Substitutions in a nanobody directed at a DUF1905 domain

The nanobody studied here covers a largely aromatic surface on a DUF1905 domain-containing protein from the Telluria group. Strands form most of this surface, with loops and a helical segment at its margins.

Target sequence: MPKAAITPITIGPFEFSAPLWCYTAEKASWYFVSLPVDTADDIRACTDGARRGWGSIPVSATIGSSVWSTSLFPHKESSTYLLPIKAEIRKKQALEIDKIAQVVLSIKIA

Starting nanobody sequence: EVQLVESGGGLVQAGGSLRLSCVASGITSSSLAMAWYRQPPGNERDWVATILLDRIYYADSVKGRFTVSRDNAKNTLYLQMNSLEPEDTATYYCWDEGADIWGQGTLVTVSS

Folding the sequences together gives this model.
Amino acid sequence: MPKAAITPITIGPFEFSAPLWCYTAEKASWYFVSLPVDTADDIRACTDGARRGWGSIPVSATIGSSVWSTSLFPHKESSTYLLPIKAEIRKKQALEIDKIAQVVLSIKIA
Amino acid sequence: EVQLVESGGGLVQAGGSLRLSCVASGITSSSLAMAWYRQPPGNERDWVATILLDRIYYADSVKGRFTVSRDNAKNTLYLQMNSLEPEDTATYYCWDEGADIWGQGTLVTVSS
């Protein structure tokens, strides 16, 4: 069971800007921002990260007025994390592919 | 709402094989990241394997013995477990990490 709901300990905030991009497979599309490598390094340094399953990190993400829970997913090819941006958030904040999103993250520590 | 249902667990002798299935029902589509975890009796859940998009990651303890695959048309995640050992005994859970939804689990017992 994920532990995020039990312990309200957080680390952050971490702020960054990054463009929205899309990965499309035949039956689905997913939308992400990639963390700048400096931000990813800072987060890894703060999170004991090698000890959380396969390396994902639960976060609270904020873009504009929208706040939601998700995970950072490690992406070895870019040496950083991917932050998925669900459709509800993209609609509310009018996010568009290749446009810069301003993101604030808080890391949830179990 | 999405539900995950695992199946395929059972009793197997050491050295044997089992294939677990996790079927997503009630909705959409491919999940971004899905994982298998296992909970040995009396212990915490341990990560087993994850599929993120096209990439599959394994815990060191199962690498080479377990294989994950996914059939997106059926919304099903599979775990093929070979060369099973008694320490693989656990309830196996699938997890849709994007939706933060767990299945009910399926018990695997590996006898000596």

Residues are numbered sequentially along each chain, without an antibody numbering scheme. At the start, the binder's CDR1 lies against target Trp30, Phe32, Phe73 and Pro84, while CDR2 extends across Tyr23, Trp54 and Phe73 to Glu77. CDR3 meets Trp54, Ser56, Ser71 and Phe73, and the framework touches Gly53, Trp54 and the target's N-terminus. All structures are modelled, and every statement about binding is a prediction drawn from them rather than a measurement. Each step makes one substitution in the current lead, the best design so far.

Step 1. If E97D is made in CDR3, the current lead is predicted to remain the better binder. Binder Glu97 hydrogen-bonds to target Trp54, Ser56 and Ser71 and rests against Phe73, whereas the variant has no reliable placement on the target. Aspartate keeps the charge but is one methylene shorter, so it probably cannot reach the same partners.

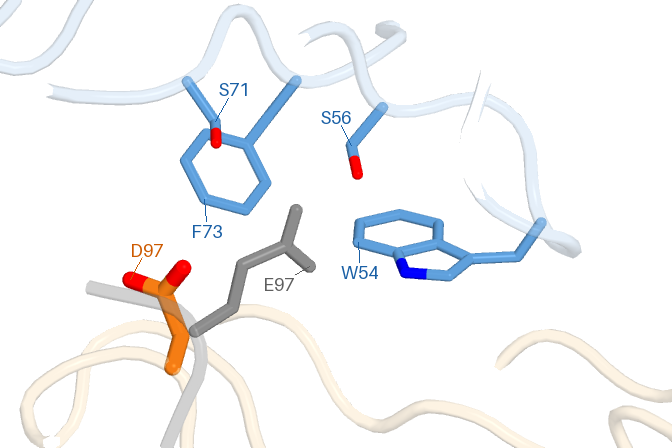
E97D near target Trp54, Ser56, Ser71 and Phe73, with the old side chain gray, the new one orange and target residues blue. Throughout, dashed lines are the polar contacts of just the one model drawn; the discussion ignores those that don't recur across predictions.

Step 2. The D100G variant should bind less tightly than the current lead, according to the model. Asp100 in CDR3 has no persistent contact with the target, yet with glycine the binding mode becomes uncertain. The contacts do not explain this, although the aspartate may help to shape the loop.

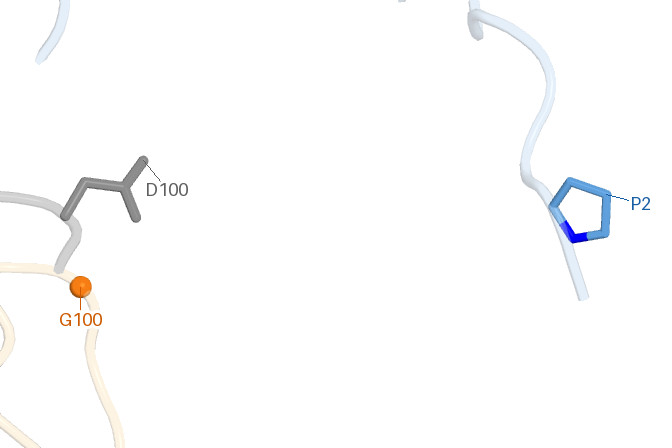
D100G shown with target Pro2.

Step 3. Carrying Y57E, the binder forms a predicted interaction weaker than that of the current lead. Tyr57 in CDR2 lies against target Trp54, and the glutamate variant cannot be positioned with confidence. A flexible, charged side chain is presumably a poor replacement for a ring beside the indole.

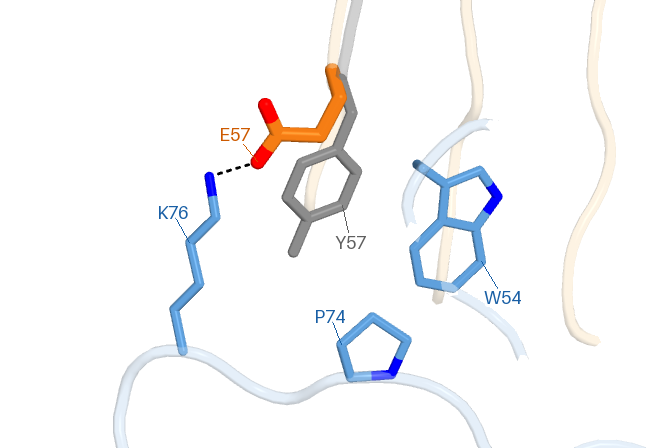
Y57E beside target Trp54, Pro74 and Lys76.

Step 4. Modelling indicates that A33D greatly weakens the interface. The methyl group of Ala33 in CDR1 sits against target Phe73, and no dependable complex emerges with aspartate. The likely cost is that of pressing a larger, charged group against a nonpolar ring.

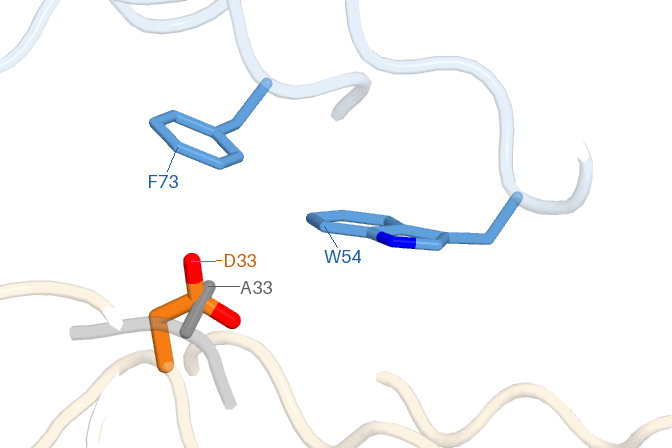
A33D with target Trp54 and Phe73.

Step 5. If S31G is made, the variant is expected to roughly match the current lead. Serine and glycine at this CDR1 position both only graze target Trp30, suggesting that the hydroxyl contributes little. Framework Arg45 also loses its contact with target Met1, at no evident cost. The substitution is not kept.

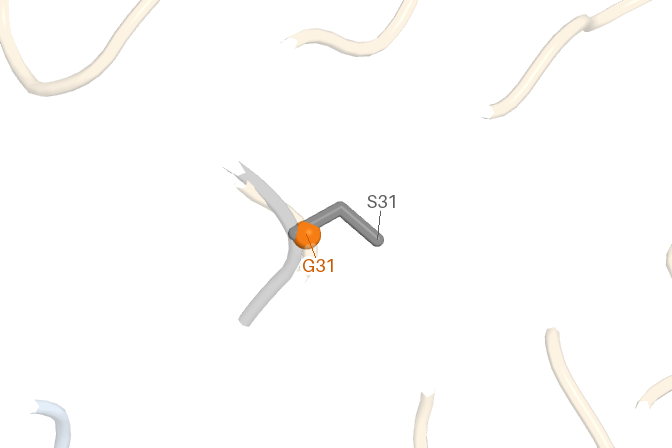
S31G, with no target residue near enough to be drawn.

Step 6. The S31Y variant should, by prediction, bind about as well as the current lead. Where serine brushes target Trp30, Tyr31 makes a backbone hydrogen bond to it, while framework Arg45 and Trp102 lose contact with target Met1. The position seems indifferent to side-chain size, and serine stays.

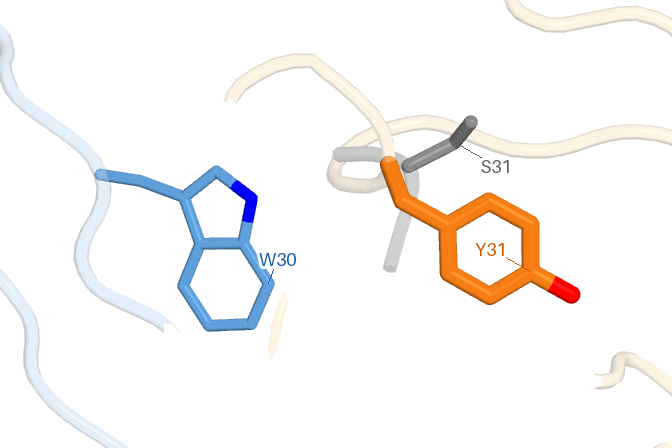
S31Y next to target Trp30.

Step 7. Carrying L53V, the binder is computed to interact more weakly than the current lead. Leu53 in CDR2 nestles against target Tyr23 and Trp30, but the valine variant has no well-defined pose. Hydrophobicity alone appears insufficient, perhaps because the shorter, β-branched valine falls short of these rings.

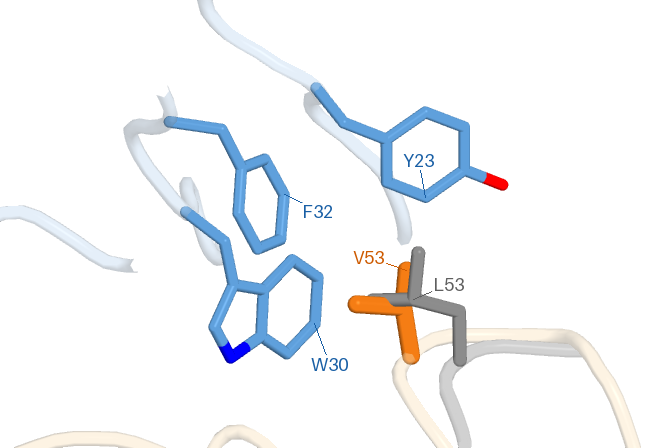
L53V among target Tyr23, Trp30 and Phe32.

Step 8. The model suggests that Y57R weakens the interface. Arginine replaces the ring that covers target Trp54, and the binder's placement again becomes uncertain. Since both charges fare poorly here, the loss of aromatic packing is a likelier cause than the sign of the charge.

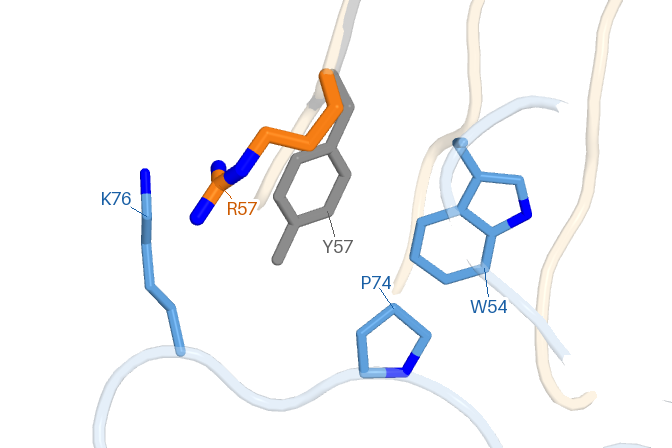
Y57R, with the variant superposed on the earlier design's pose, beside target Trp54, Pro74 and Lys76.

Step 9. If R55E is made in CDR2, the current lead is predicted to be outperformed. Arg55 forms a salt bridge with target Glu77. Glu55 instead lies along His75 and Lys76 and hydrogen-bonds to the backbone of Lys76 and Glu77, at the start of a helical segment where exposed amides typically suit a carboxylate. Binder Tyr57 gains contact with target Lys76 and a hydrogen bond to the Pro74 backbone. These gains apparently outweigh the like charge of nearby Glu77, the lost bond from binder Glu97 to target Ser71, and the lost framework contacts with Met1. This variant becomes the current lead.

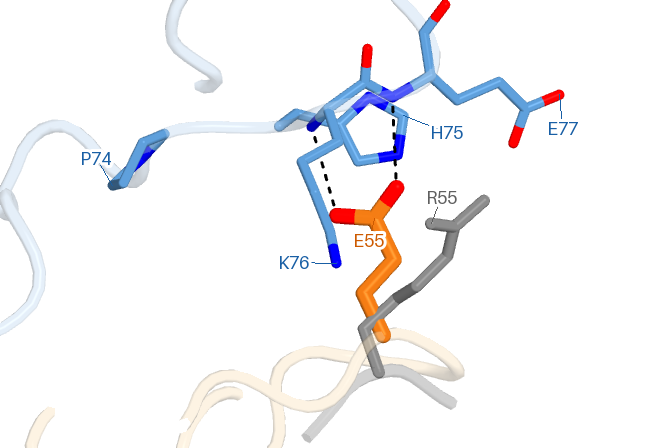
R55E alongside target Pro74, His75, Lys76 and Glu77.

Step 10. The T50I variant is expected to bind far less tightly than the current lead. Thr50 in CDR2 abuts target Trp54, and isoleucine leaves the complex without a credible arrangement. The space beside the indole may be too tight for the extra bulk, or the hydroxyl may have a structural role.

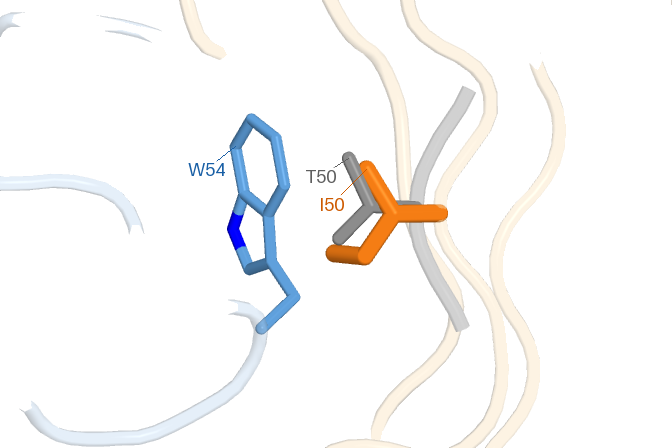
T50I against target Trp54.

Step 11. Carrying E97Y, the binder makes a modelled interaction weaker than that of the current lead. Glu97 now forms a salt bridge with target Arg52, besides bonding to Trp54 and Ser56. Tyrosine keeps the Phe73 contact, touches Pro84 and hydrogen-bonds to Thr70, but gives up those earlier polar links, and binder Glu55 loses its bond to the Lys76 backbone. Together with step 1, this suggests a need for both the carboxylate and its reach.

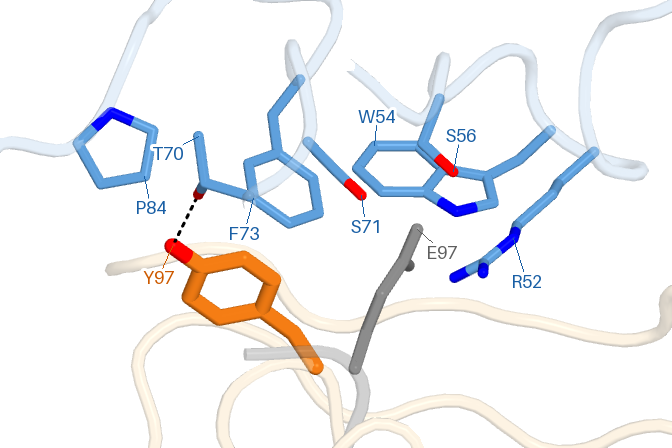
E97Y amid target Arg52, Trp54, Ser56, Thr70, Ser71, Phe73 and Pro84.

Step 12. According to the model, L52F strengthens the interface. Leu52 in CDR2 contacts target Trp54 and Phe73. Phenylalanine retains both and extends to Phe32, His75 and Leu82, so the larger ring probably fills a mostly hydrophobic hollow more completely. The substitution joins R55E in the current lead.

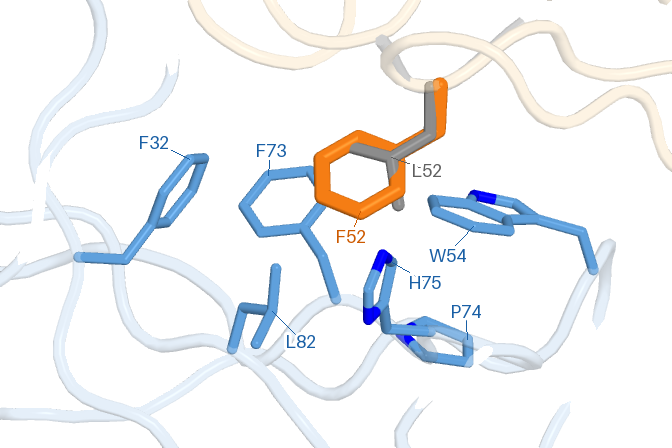
L52F surrounded by target Phe32, Trp54, Phe73, Pro74, His75 and Leu82.

Step 13. If E55D is made, the current lead is expected to remain the better binder. Asp55 only skims target His75 and Lys76 and lacks glutamate's hydrogen bonds to the backbone of Lys76 and Glu77. Negative charge alone therefore seems insufficient, as the side chain must also be long enough to reach that backbone.

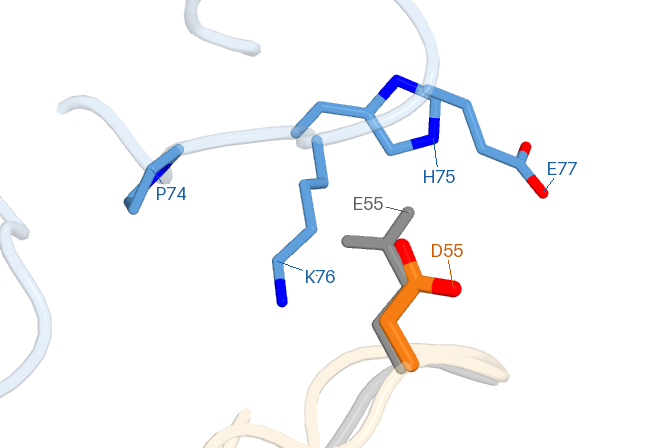
E55D beside target Pro74, His75, Lys76 and Glu77.

Step 14. The I56T variant should bind about as well as the current lead in the model. Either residue at this CDR2 position hydrogen-bonds to target Lys76 through the backbone, which plausibly explains why the side chain matters little. Isoleucine is retained.

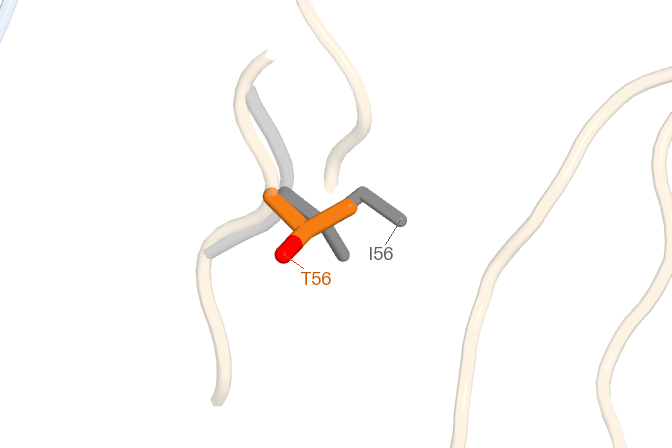
I56T, with no target residue within drawing range.

Step 15. Carrying G98L, the binder forms a predicted interaction stronger than that of the current lead. Gly98 in CDR3 makes no lasting contact, whereas leucine settles against target Phe73. It probably buries more of a ring already bordered by binder Leu32, Ala33, Phe52 and Glu97. The substitution is carried forward.

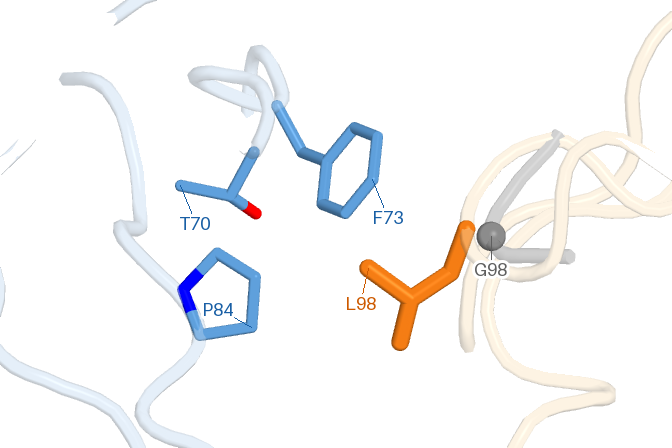
G98L near target Thr70, Phe73 and Pro84.

Step 16. Modelling indicates that D100K greatly weakens the interface. Unlike Asp100, which has no stable partner on the target, lysine hydrogen-bonds to Tyr23, but it does so with the binder in a different pose. As glycine is also unfavorable, the aspartate may support the original arrangement indirectly, by a means the contacts do not reveal.

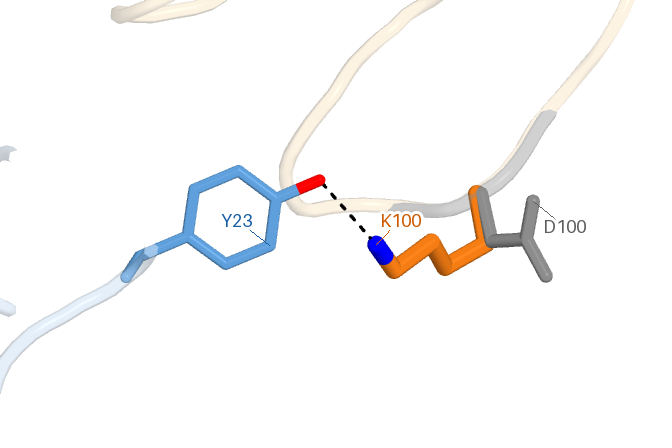
D100K, with the old binder superposed on the new pose, near target Tyr23.

Step 17. If S29E is made in CDR1, the variant is predicted to be about level with the current lead. Ser29 has no consistent contact, while glutamate gains a salt bridge with target Arg90 and a hydrogen bond to the Ala87 backbone. Such peripheral bonds may barely repay the loss of hydration. The lead is unchanged.

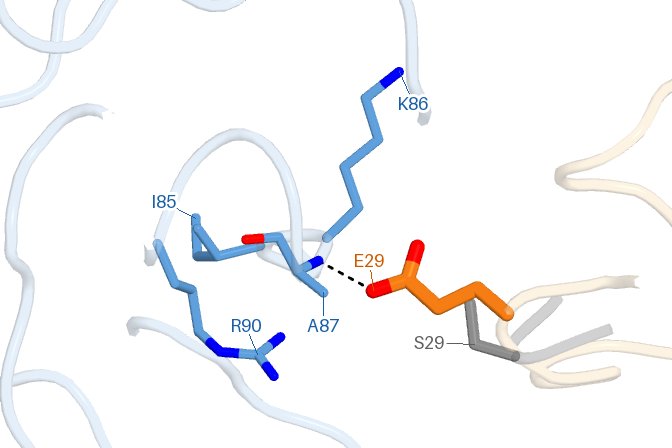
S29E, with the old binder overlaid on the new pose, near target Ile85, Lys86, Ala87 and Arg90.

Step 18. The S30G variant is expected to bind about as well as the current lead. Ser30 in CDR1 lightly touches target Trp30, and glycine is similarly marginal against Ala28 and Trp30. With little apparently gained or lost, serine remains.

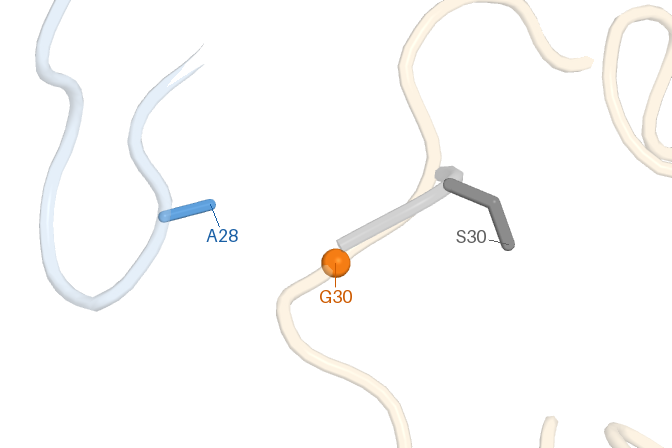
S30G, with the old binder overlaid on the new pose, next to target Ala28.

The best design overall combines R55E, L52F and G98L. It is predicted to bind far better than the starting nanobody, and its interface is modelled with confidence.

Final nanobody sequence: EVQLVESGGGLVQAGGSLRLSCVASGITSSSLAMAWYRQPPGNERDWVATIFLDEIYYADSVKGRFTVSRDNAKNTLYLQMNSLEPEDTATYYCWDELADIWGQGTLVTVSS

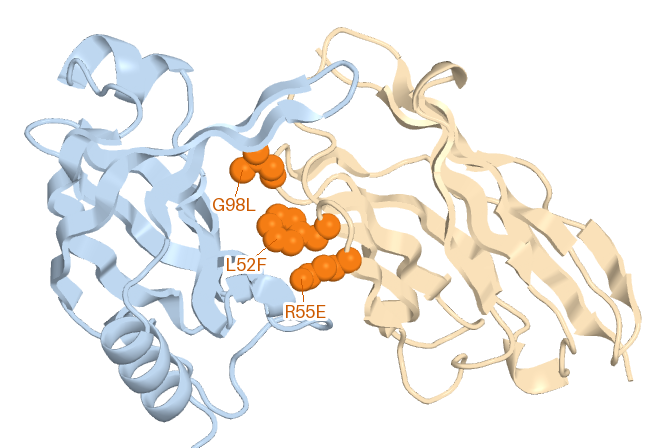
The final complex, with the target pale blue, the binder pale orange and the side chains that differ from the start as orange spheres.

For this target, the predictions favor close packing around its Trp54 and Phe73. On the binder, that means phenylalanine at 52, leucine at 98, an aromatic residue at 57, and the small Ala33 and Thr50. Leucine at 53 is preferred to valine, and in the final model it meets target Tyr23 and Phe32. Binder Leu32, Trp47 and Trp95 also lie in the interface, though none is tested here.

The predictions further favor glutamate at binder position 97, facing target Arg52, Trp54 and Ser56, and at 55, facing the backbone of Lys76 and Glu77. Asp100 is best kept despite its lack of steady contact, while positions 29, 30, 31 and 56 tolerate the substitutions tried without clear gain. The changes to avoid are shortening either glutamate, placing tyrosine at 97, introducing charge at 33 or 57, enlarging Thr50 to isoleucine, and replacing Asp100 with glycine or lysine.